# Designing a minibinder against PaaJ

The target was PaaJ, a bacterial phenylacetate-CoA oxygenase subunit, possibly represented here by a single domain.

Target sequence: MVSETAIWSYLEEVPDPEVPVLSVIDLGIVRAVKVISDTEVEVTITPTYSGCPAMNYIEKNIREVLIEKGMKTVRFHTALSPAWTTDWMSEAGKKKLLAYGIAPPVNEADKLTLFGESPVVKCPQCGSENTKMLSQFGSTACKALYQCNDCLEPFDYFKCLR

Its site ran from a largely nonpolar loop, Pro17 to Val21, flanked by Tyr57, Tyr100 and Ile102, to the Gly138 to Thr140 loop and strands bearing Lys143, Glu153, Pro154 and Asp156. The 75-residue binder faced it with helices 1 and 3.

Starting binder: SYMKYNLERQLEYLRDIIRRKIMGKDRRIAREFERELERIERKLERAKEKEYIRIFIEIMELERKIMRAVLKLNQ

Structure prediction before any mutation:
Amino acid sequence: MVSETAIWSYLEEVPDPEVPVLSVIDLGIVRAVKVISDTEVEVTITPTYSGCPAMNYIEKNIREVLIEKGMKTVRFHTALSPAWTTDWMSEAGKKKLLAYGIAPPVNEADKLTLFGESPVVKCPQCGSENTKMLSQFGSTACKALYQCNDCLEPFDYFKCLR
Amino acid sequence: SYMKYNLERQLEYLRDIIRRKIMGKDRRIAREFERELERIERKLERAKEKEYIRIFIEIMELERKIMRAVLKLNQ
């Protein structure tokens, strides 16, 4: 009997088509896995924003990976509620973003350091909290452009797409 | 593929930044960035699906170079 743990591990191989350095697991797009049999699995997915055009591509790539691993039937359930939030991004996903020089999204726990205002975006190069937004949109819709006021380096901040 | 489409959109965004923010201030640097962008475009045209993550990383590195130049030219 294939285990749910094995299925979750296989899904780490599926990149997001808009930010392909991250997997669908890193982003928290996969919400649940249900093993029906040795060859049948049901996967619950949530799009990162309303009307996301990537979901058919994600389903196709998940199916391809799981069939390669021995599944014969892969079923999808798309859950639109609750809506995706950057709080669902894994710590591994945030570490990957930092490794590529992208500031990861601030979660609810980190908001307490701001005492009721918008979250502070840390510079991924020097760690300074003294940063400013240059543009709400960067080279992709999922990134905002920032500059560190201390080290002067420009960097991307990963944000909710809409 | 959808991933290739997304990479092409990112390259067009950078081309627009080069033309709007750099070309009028330093044409030599703008042409250098255009050549780097064109190299990546040619690589993407011939790429297999498994090469797209590497190309994404190359685009991010080019973006940083371009944005450093934009910020320096506005000092």

All structures and changes in binding described here were predicted, not measured. Each trial mutated the best design so far, called the parent sequence. Below, residues belong to the binder unless assigned to the target.

## Trial 1

Given N6A/Q10D/E49D/E63Y, the binder was predicted to bind far worse. Ala6 and Asp49 lost hydrogen bonds to the target's Pro17 backbone and Tyr57, respectively. Tyr63 gained one to target Asp156 but gave up the salt bridge to target Lys143. The new contacts apparently could not repay these polar losses.

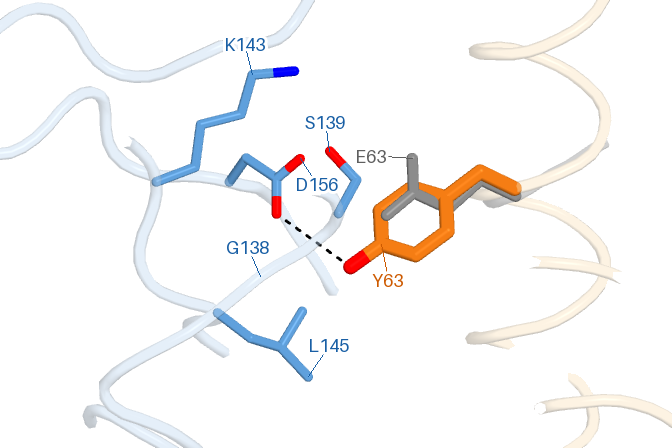
E63Y near target Ser139, Lys143 and Asp156, with the old side chain gray, the new orange and target residues blue. The close-ups each come from a single predicted structure, whose polar contacts are dashed; the discussion ignores those that don't recur across predictions.

## Trial 2

With N6D/F56Y/E63D/R64K, the binder was expected to bind less tightly. Positions 6 and 64 lost their hydrogen bonds to the target backbone. Although Tyr56 bonded to target Lys143, the shorter Asp63 lost that partner while staying near target Asp156, probably leaving repulsion without the compensating attraction.

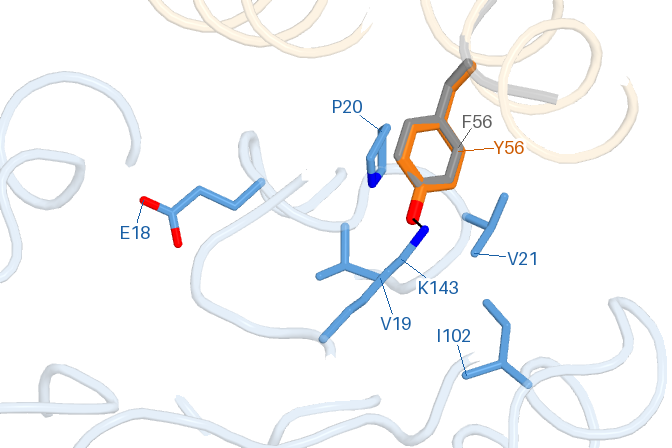
F56Y near target Pro20, Val21 and Lys143.

## Trial 3

Carrying M3P/Q10M/Y13W/F56W, the binder was modelled to bind more readily, and it became the parent sequence. Trp56 kept the phenylalanine's contacts with target Val19, Pro20 and Val21 and also reached target Tyr100 and Ile102. Trp13 added a hydrogen bond to the target's Gly138 backbone and packing against its Leu145. Met10 kept the glutamine's partners, while Pro3 touched less than methionine had.

Tryptophan offers both a broad ring and a hydrogen-bond donor, which plausibly explained the gain, although no mutation was tested alone.

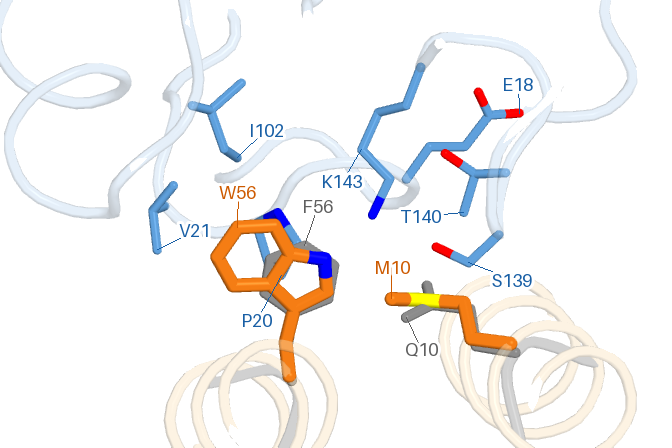
F56W and Q10M near target Pro20, Val21, Ile102, Ser139 and Thr140.

## Trial 4

For P3M/M10D/W13Y/M67L, binding was expected to hold about level, and the parent sequence stayed. Tyr13 lost the bond to target Gly138, but Met3 regained target Pro15 and Pro20, Asp10 bonded to target Ser139, and Leu67 reached target Leu145. These changes may have cancelled, or the retained Trp56 may have supplied much of the earlier gain.

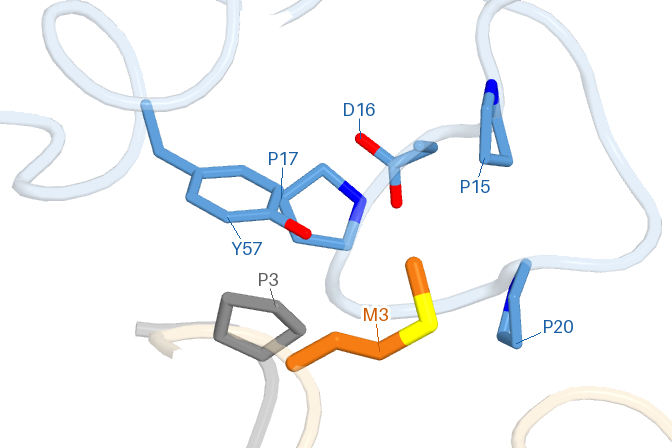
P3M near target Pro15, Pro17, Pro20 and Tyr57.

## Trial 5

After N6Q/I57V/R64E/R68M, the predicted interface was far less stable. The binder could not be placed reliably, so its new contacts were unknown. Arg64 had bonded to the target's Tyr100 backbone and Arg68 had paired with its Glu153; removing both and adding a negative charge may have suited this partly acidic surface poorly.

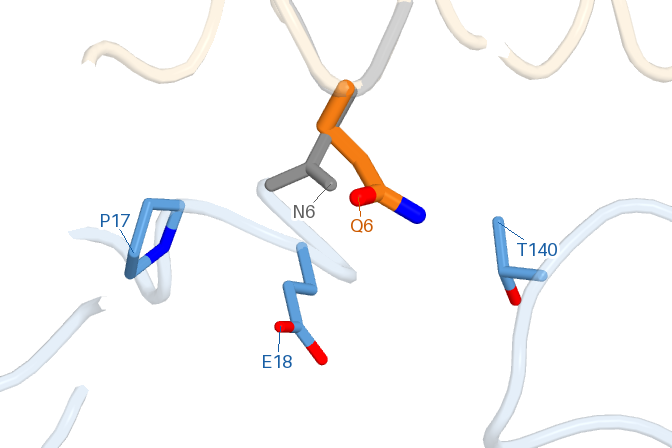
N6Q, overlaid on the parent's pose, near target Pro17 and Glu18.

## Trial 6

Variant L14A/D16N/M60V/K72R had higher computed affinity than the parent sequence and replaced it. Met60 had rested against target Ile102, whereas the smaller Val60 only grazed target Tyr100 and Lys143. Positions 14, 16 and 72 had no lasting target contact before or after. The contacts did not explain this gain.

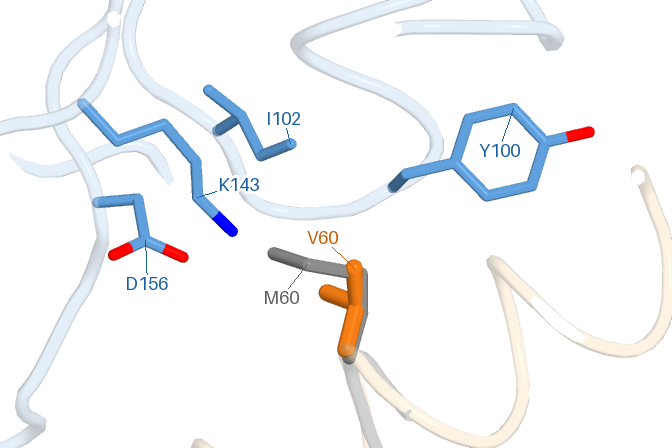
M60V near target Tyr100, Ile102 and Lys143.

## Trial 7

Given Y2H/Y52N/W56F/I57Y, the binder was predicted to bind far worse. Tyr2 had lain against the target's Pro17, Pro53, Ala54 and Tyr57 and bonded to its Glu18; His2 kept none of this. Phe56 lost target Val19 and Tyr57 of the binder lost target Val21, so both helices seemed to loosen their hold on the same loop.

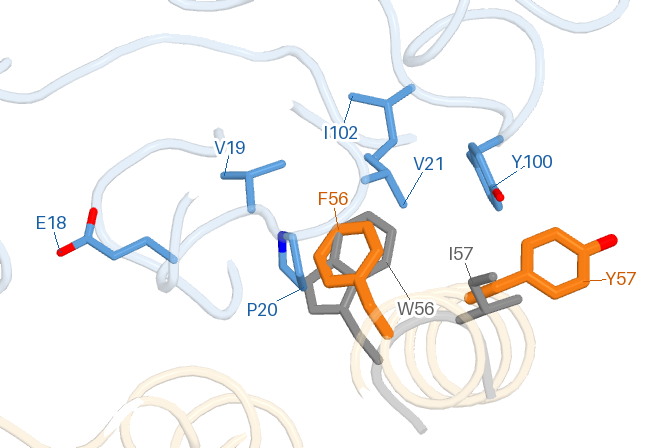
W56F and I57Y near target Val19, Val21 and Tyr100.

## Trial 8

With Y2G/P3E/E49Q/R68K, the binder was expected to bind far less tightly. Gly2, lacking a side chain, only brushed the target, and Glu3 and Gln49 both lost target Tyr57. Lys68 preserved the salt bridge to target Glu153, making the stripped patch around the target's Tyr57 the likelier cause.

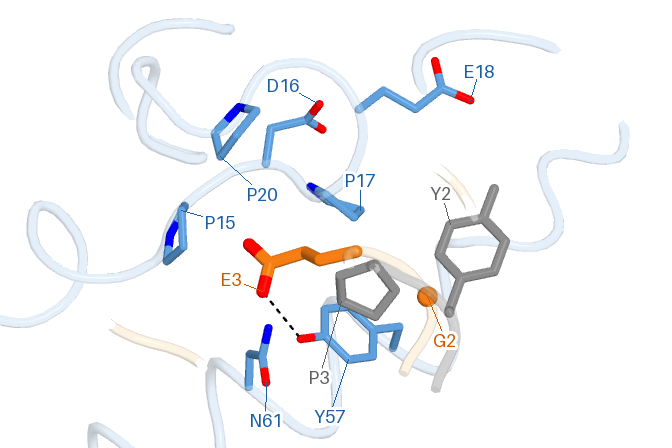
Y2G and P3E near target Pro17, Glu18 and Tyr57.

## Trial 9

Carrying P3F/W56V/M67I/R68W, the binder was modelled to bind far less readily. No dependable arrangement of the complex emerged. Valine was probably too small to span the target's Val19 and Ile102 as Trp56 had, and Trp68 had no charge to offer target Glu153.

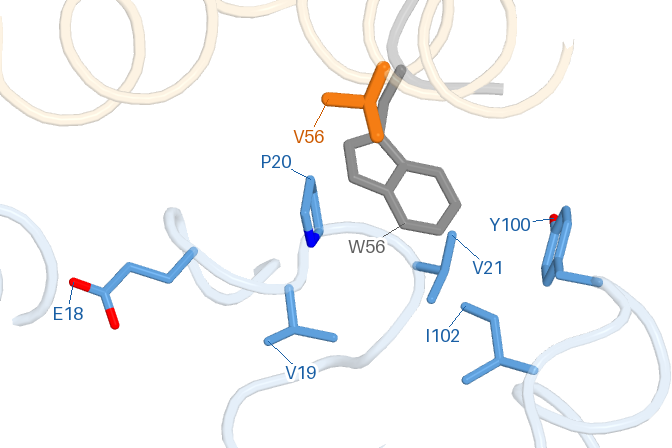
W56V near target Val19, Pro20, Val21 and Ile102.

## Trial 10

For M10Q/W13Y/M23R/W56F, binding was expected to fall sharply. Gln10 kept the methionine's partners, and Arg23 stayed off the interface. Tyr13 lost the target's Gly138 hydrogen bond and Leu145 contact, while Phe56 lost target Ile102, which Val60 picked up. This supported the value of the tryptophans without separating them.

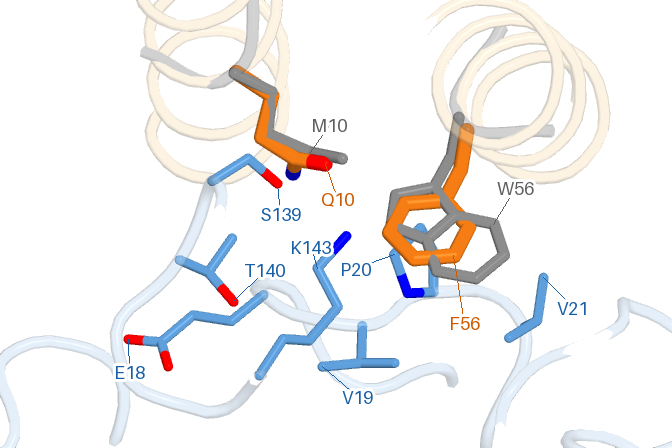
W56F and M10Q near target Val19, Val21, Ser139 and Thr140.

## Trial 11

After N6L/M10K/W56L/R68V, the predicted interface was far less stable. The binder's placement was too uncertain to read contacts from. Chemically, Leu6 could not reproduce the side-chain bond to the target's Pro17 backbone, Leu56 offered less surface than tryptophan, and Val68 could form no salt bridge.

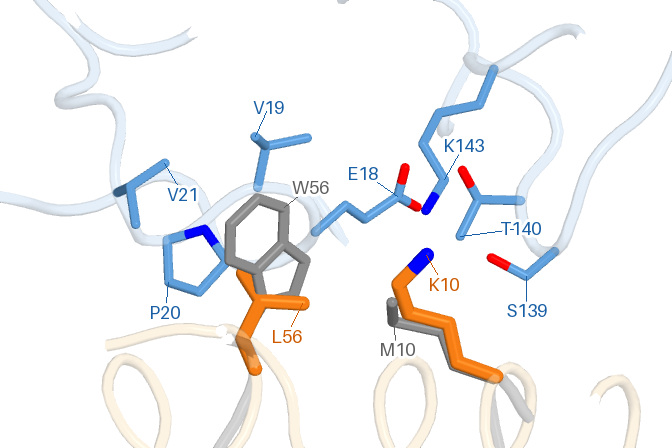
W56L and M10K, overlaid on the parent's pose, near target Pro20, Val21 and Ser139.

## Trial 12

Variant Y2V/E49D/I57T/L71M had lower computed affinity than the parent sequence. Val2 still touched the target's Pro17 and Tyr57 but lost its Glu18, Pro53 and Ala54. Asp49 again seemed too short to bond to target Tyr57. Thr57 lost target Val21 and Met71 lost target Leu134, thinning the packing along helix 3.

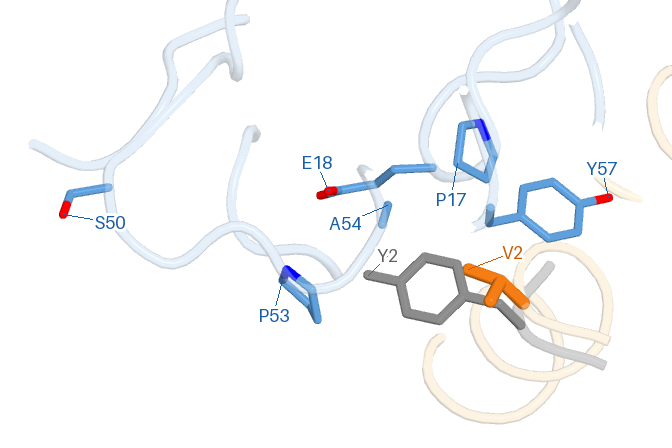
Y2V near target Pro17, Pro53, Ala54 and Tyr57.

## Trial 13

Given P3L/E49R/V60Q/L71Y, the binder was predicted to bind far worse. Arg49 left target Tyr57 for a salt bridge with target Glu64, and Gln60 bonded to target Lys143 and Asp156. Tyr71 traded the target's Leu134 and Pro154 for its Leu152, and Tyr2 lost its hydrogen bond. Polar groups must shed water to pair up, so the new bonds may have returned too little.

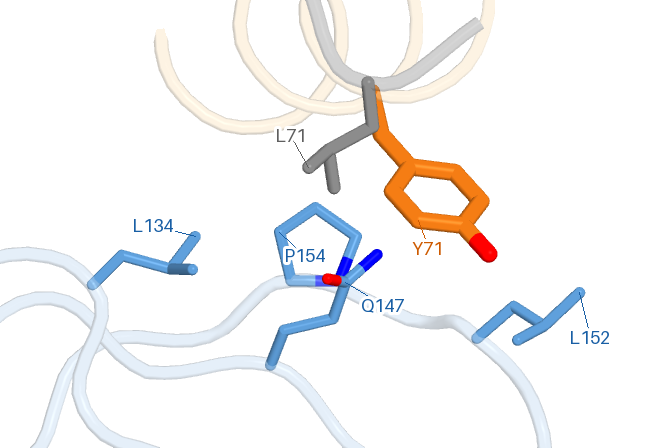
L71Y near target Leu134, Gln147, Leu152 and Pro154.

## Trial 14

With W13Y/E49K/W56F/R72K, the binder was expected to bind far less tightly. Tyr13 again lost the target's Gly138 bond and Leu145 contact, and Lys49 exchanged target Tyr57 for target Asn61 and Glu64. Phe56 kept all the tryptophan's partners, though perhaps over a smaller area. As before, a new salt bridge did not rescue the variant.

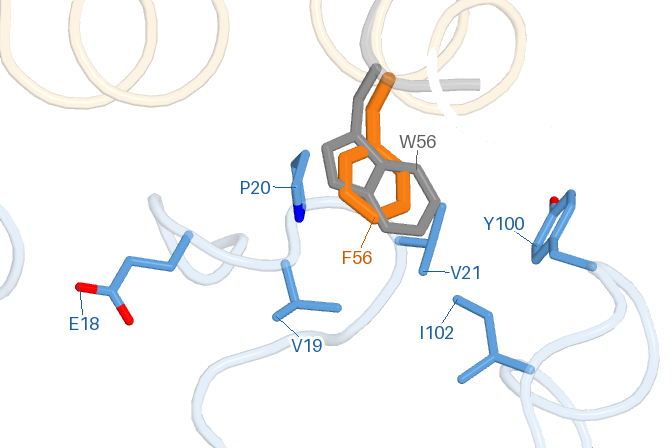
W56F near target Val19, Pro20, Val21 and Ile102.

## Trial 15

Carrying Y2K/M10F/M67V/R68K, the binder was modelled to bind far less readily. Its position on the target was unresolved. Replacing the Tyr2 ring with a flexible, charged chain plausibly spoiled the packing against target Pro53 and Tyr57, but the other mutations could have contributed.

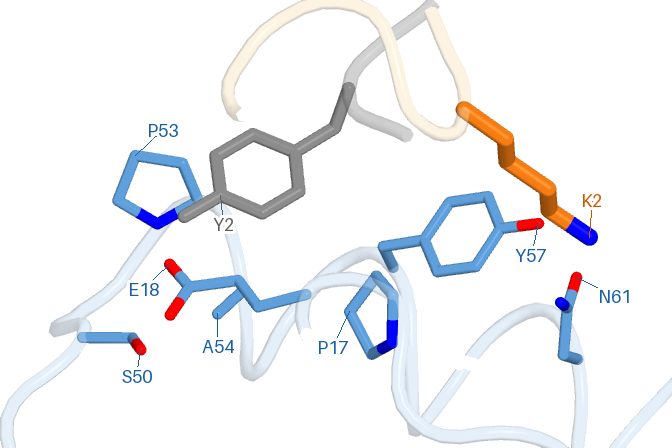
Y2K, overlaid on the parent's pose, near target Glu18, Pro53 and Tyr57.

## Trial 16

For P3M/W13Y/E49P/W56F, binding was expected to fall steeply. Tyr13 and Phe56 no longer reached target Leu145 and Ile102, respectively, and both Met3 and Pro49 lost target Tyr57. Met3 and Tyr13 had been tolerated in trial 4, albeit in another background, which pointed toward positions 49 and 56.

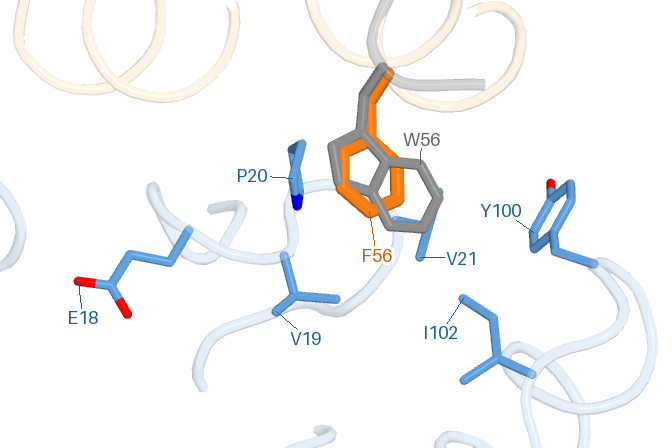
W56F near target Val19, Val21, Tyr100 and Ile102.

## Trial 17

After Y2V/W13L/W56R/E63K, the predicted interface was far less stable. There was no trustworthy bound structure to inspect. Three aromatic rings were gone, and in the parent's arrangement Arg56 would have brought charge to a nonpolar patch, while Lys63 would have faced the like-charged target Lys143.

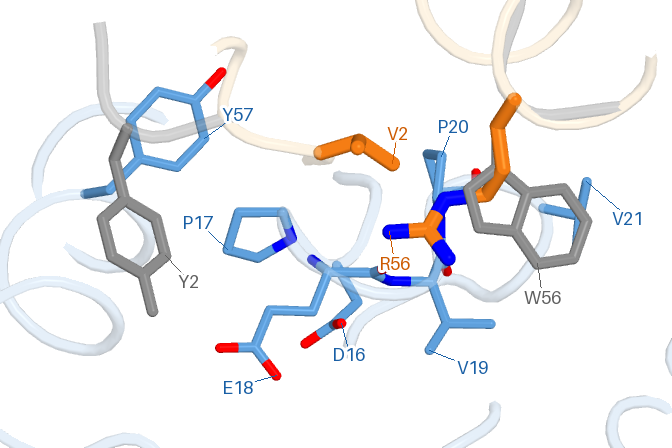
W56R and Y2V, overlaid on the parent's pose, near target Pro17, Val21 and Tyr57.

## Trial 18

Variant Y2N/M10I/W13L/I57V had far lower computed affinity than the parent sequence. Asn2 retained only target Tyr57, Ile10 and Leu13 merely skimmed target Ser139, and Val57 lost target Val21. Helix 1 apparently lacked the reach to grip either of its target loops as before.

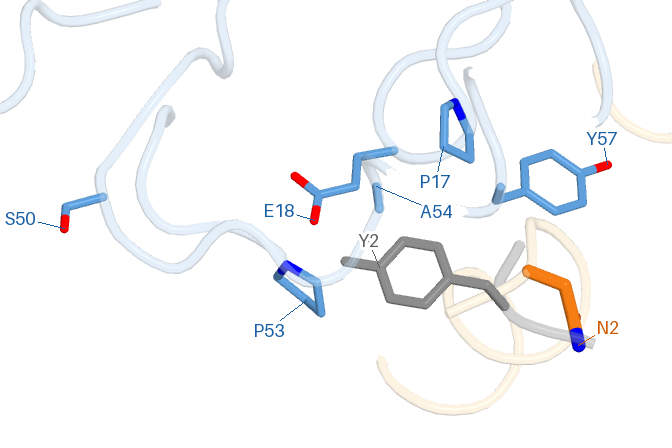
Y2N near target Pro17, Glu18, Pro53 and Tyr57.

## Trial 19

Given P3D/N6S/E63H/L71G, the binder was predicted to bind far worse. How it would sit remained uncertain. His63 removed the negative charge that had paired with target Lys143, and Gly71 removed the side chain that had covered target Leu134, Gln147 and Pro154. Glycine may also have weakened the helix.

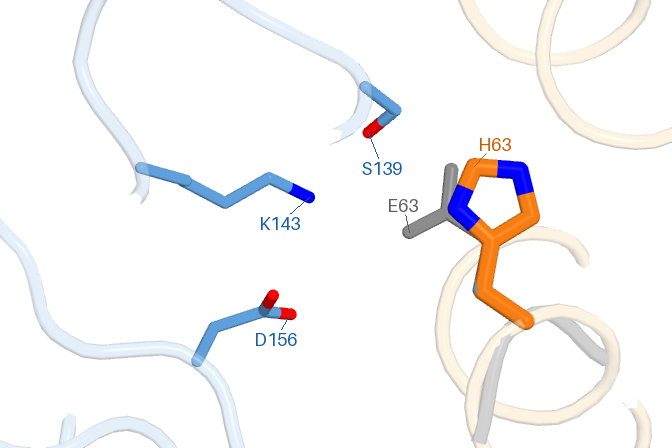
E63H, overlaid on the parent's pose, near target Ser139, Lys143 and Asp156.

## What the target wanted

The best design came from trial 6 and combined M3P/Q10M/Y13W/F56W with L14A/D16N/M60V/K72R. It was predicted to bind far better than the start, through a confidently modelled interface.

Final binder: SYPKYNLERMLEWARNIIRRKIMGKDRRIAREFERELERIERKLERAKEKEYIRIWIEIVELERKIMRAVLRLNQ

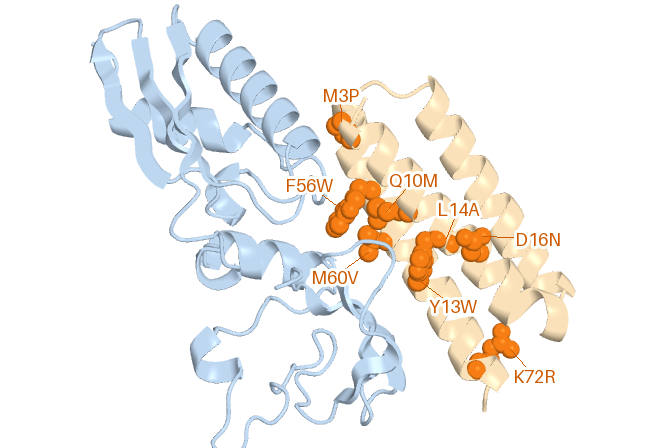
The final complex, with the target pale blue, the binder pale orange and side chains changed from the start as orange spheres.

Because mutations always came in groups, each position's preference remained an inference. The predictions favored three aromatic anchors: Tyr2 between the target's Pro17 and Tyr57, Trp13 at its Gly138 and Leu145, and Trp56 bridging its Val19 to Val21 stretch and Ile102. Every variant that gave up Tyr2 or Trp56 fared worse, whereas tyrosine at position 13 was tolerated once.

Around these anchors, the predictions favored polar side chains of suitable length and charge: Asn6 and Arg64 for the target backbone, Glu49 for target Tyr57, Glu63 for target Lys143, and Arg68 for target Glu153. Nonpolar Ile53, Ile57 and Leu71 filled out the packing, while positions 3, 10 and 67 allowed some variation. The changes to avoid were shrinking the anchors, putting charge in their place, shortening the glutamates, and trading established contacts for new polar ones.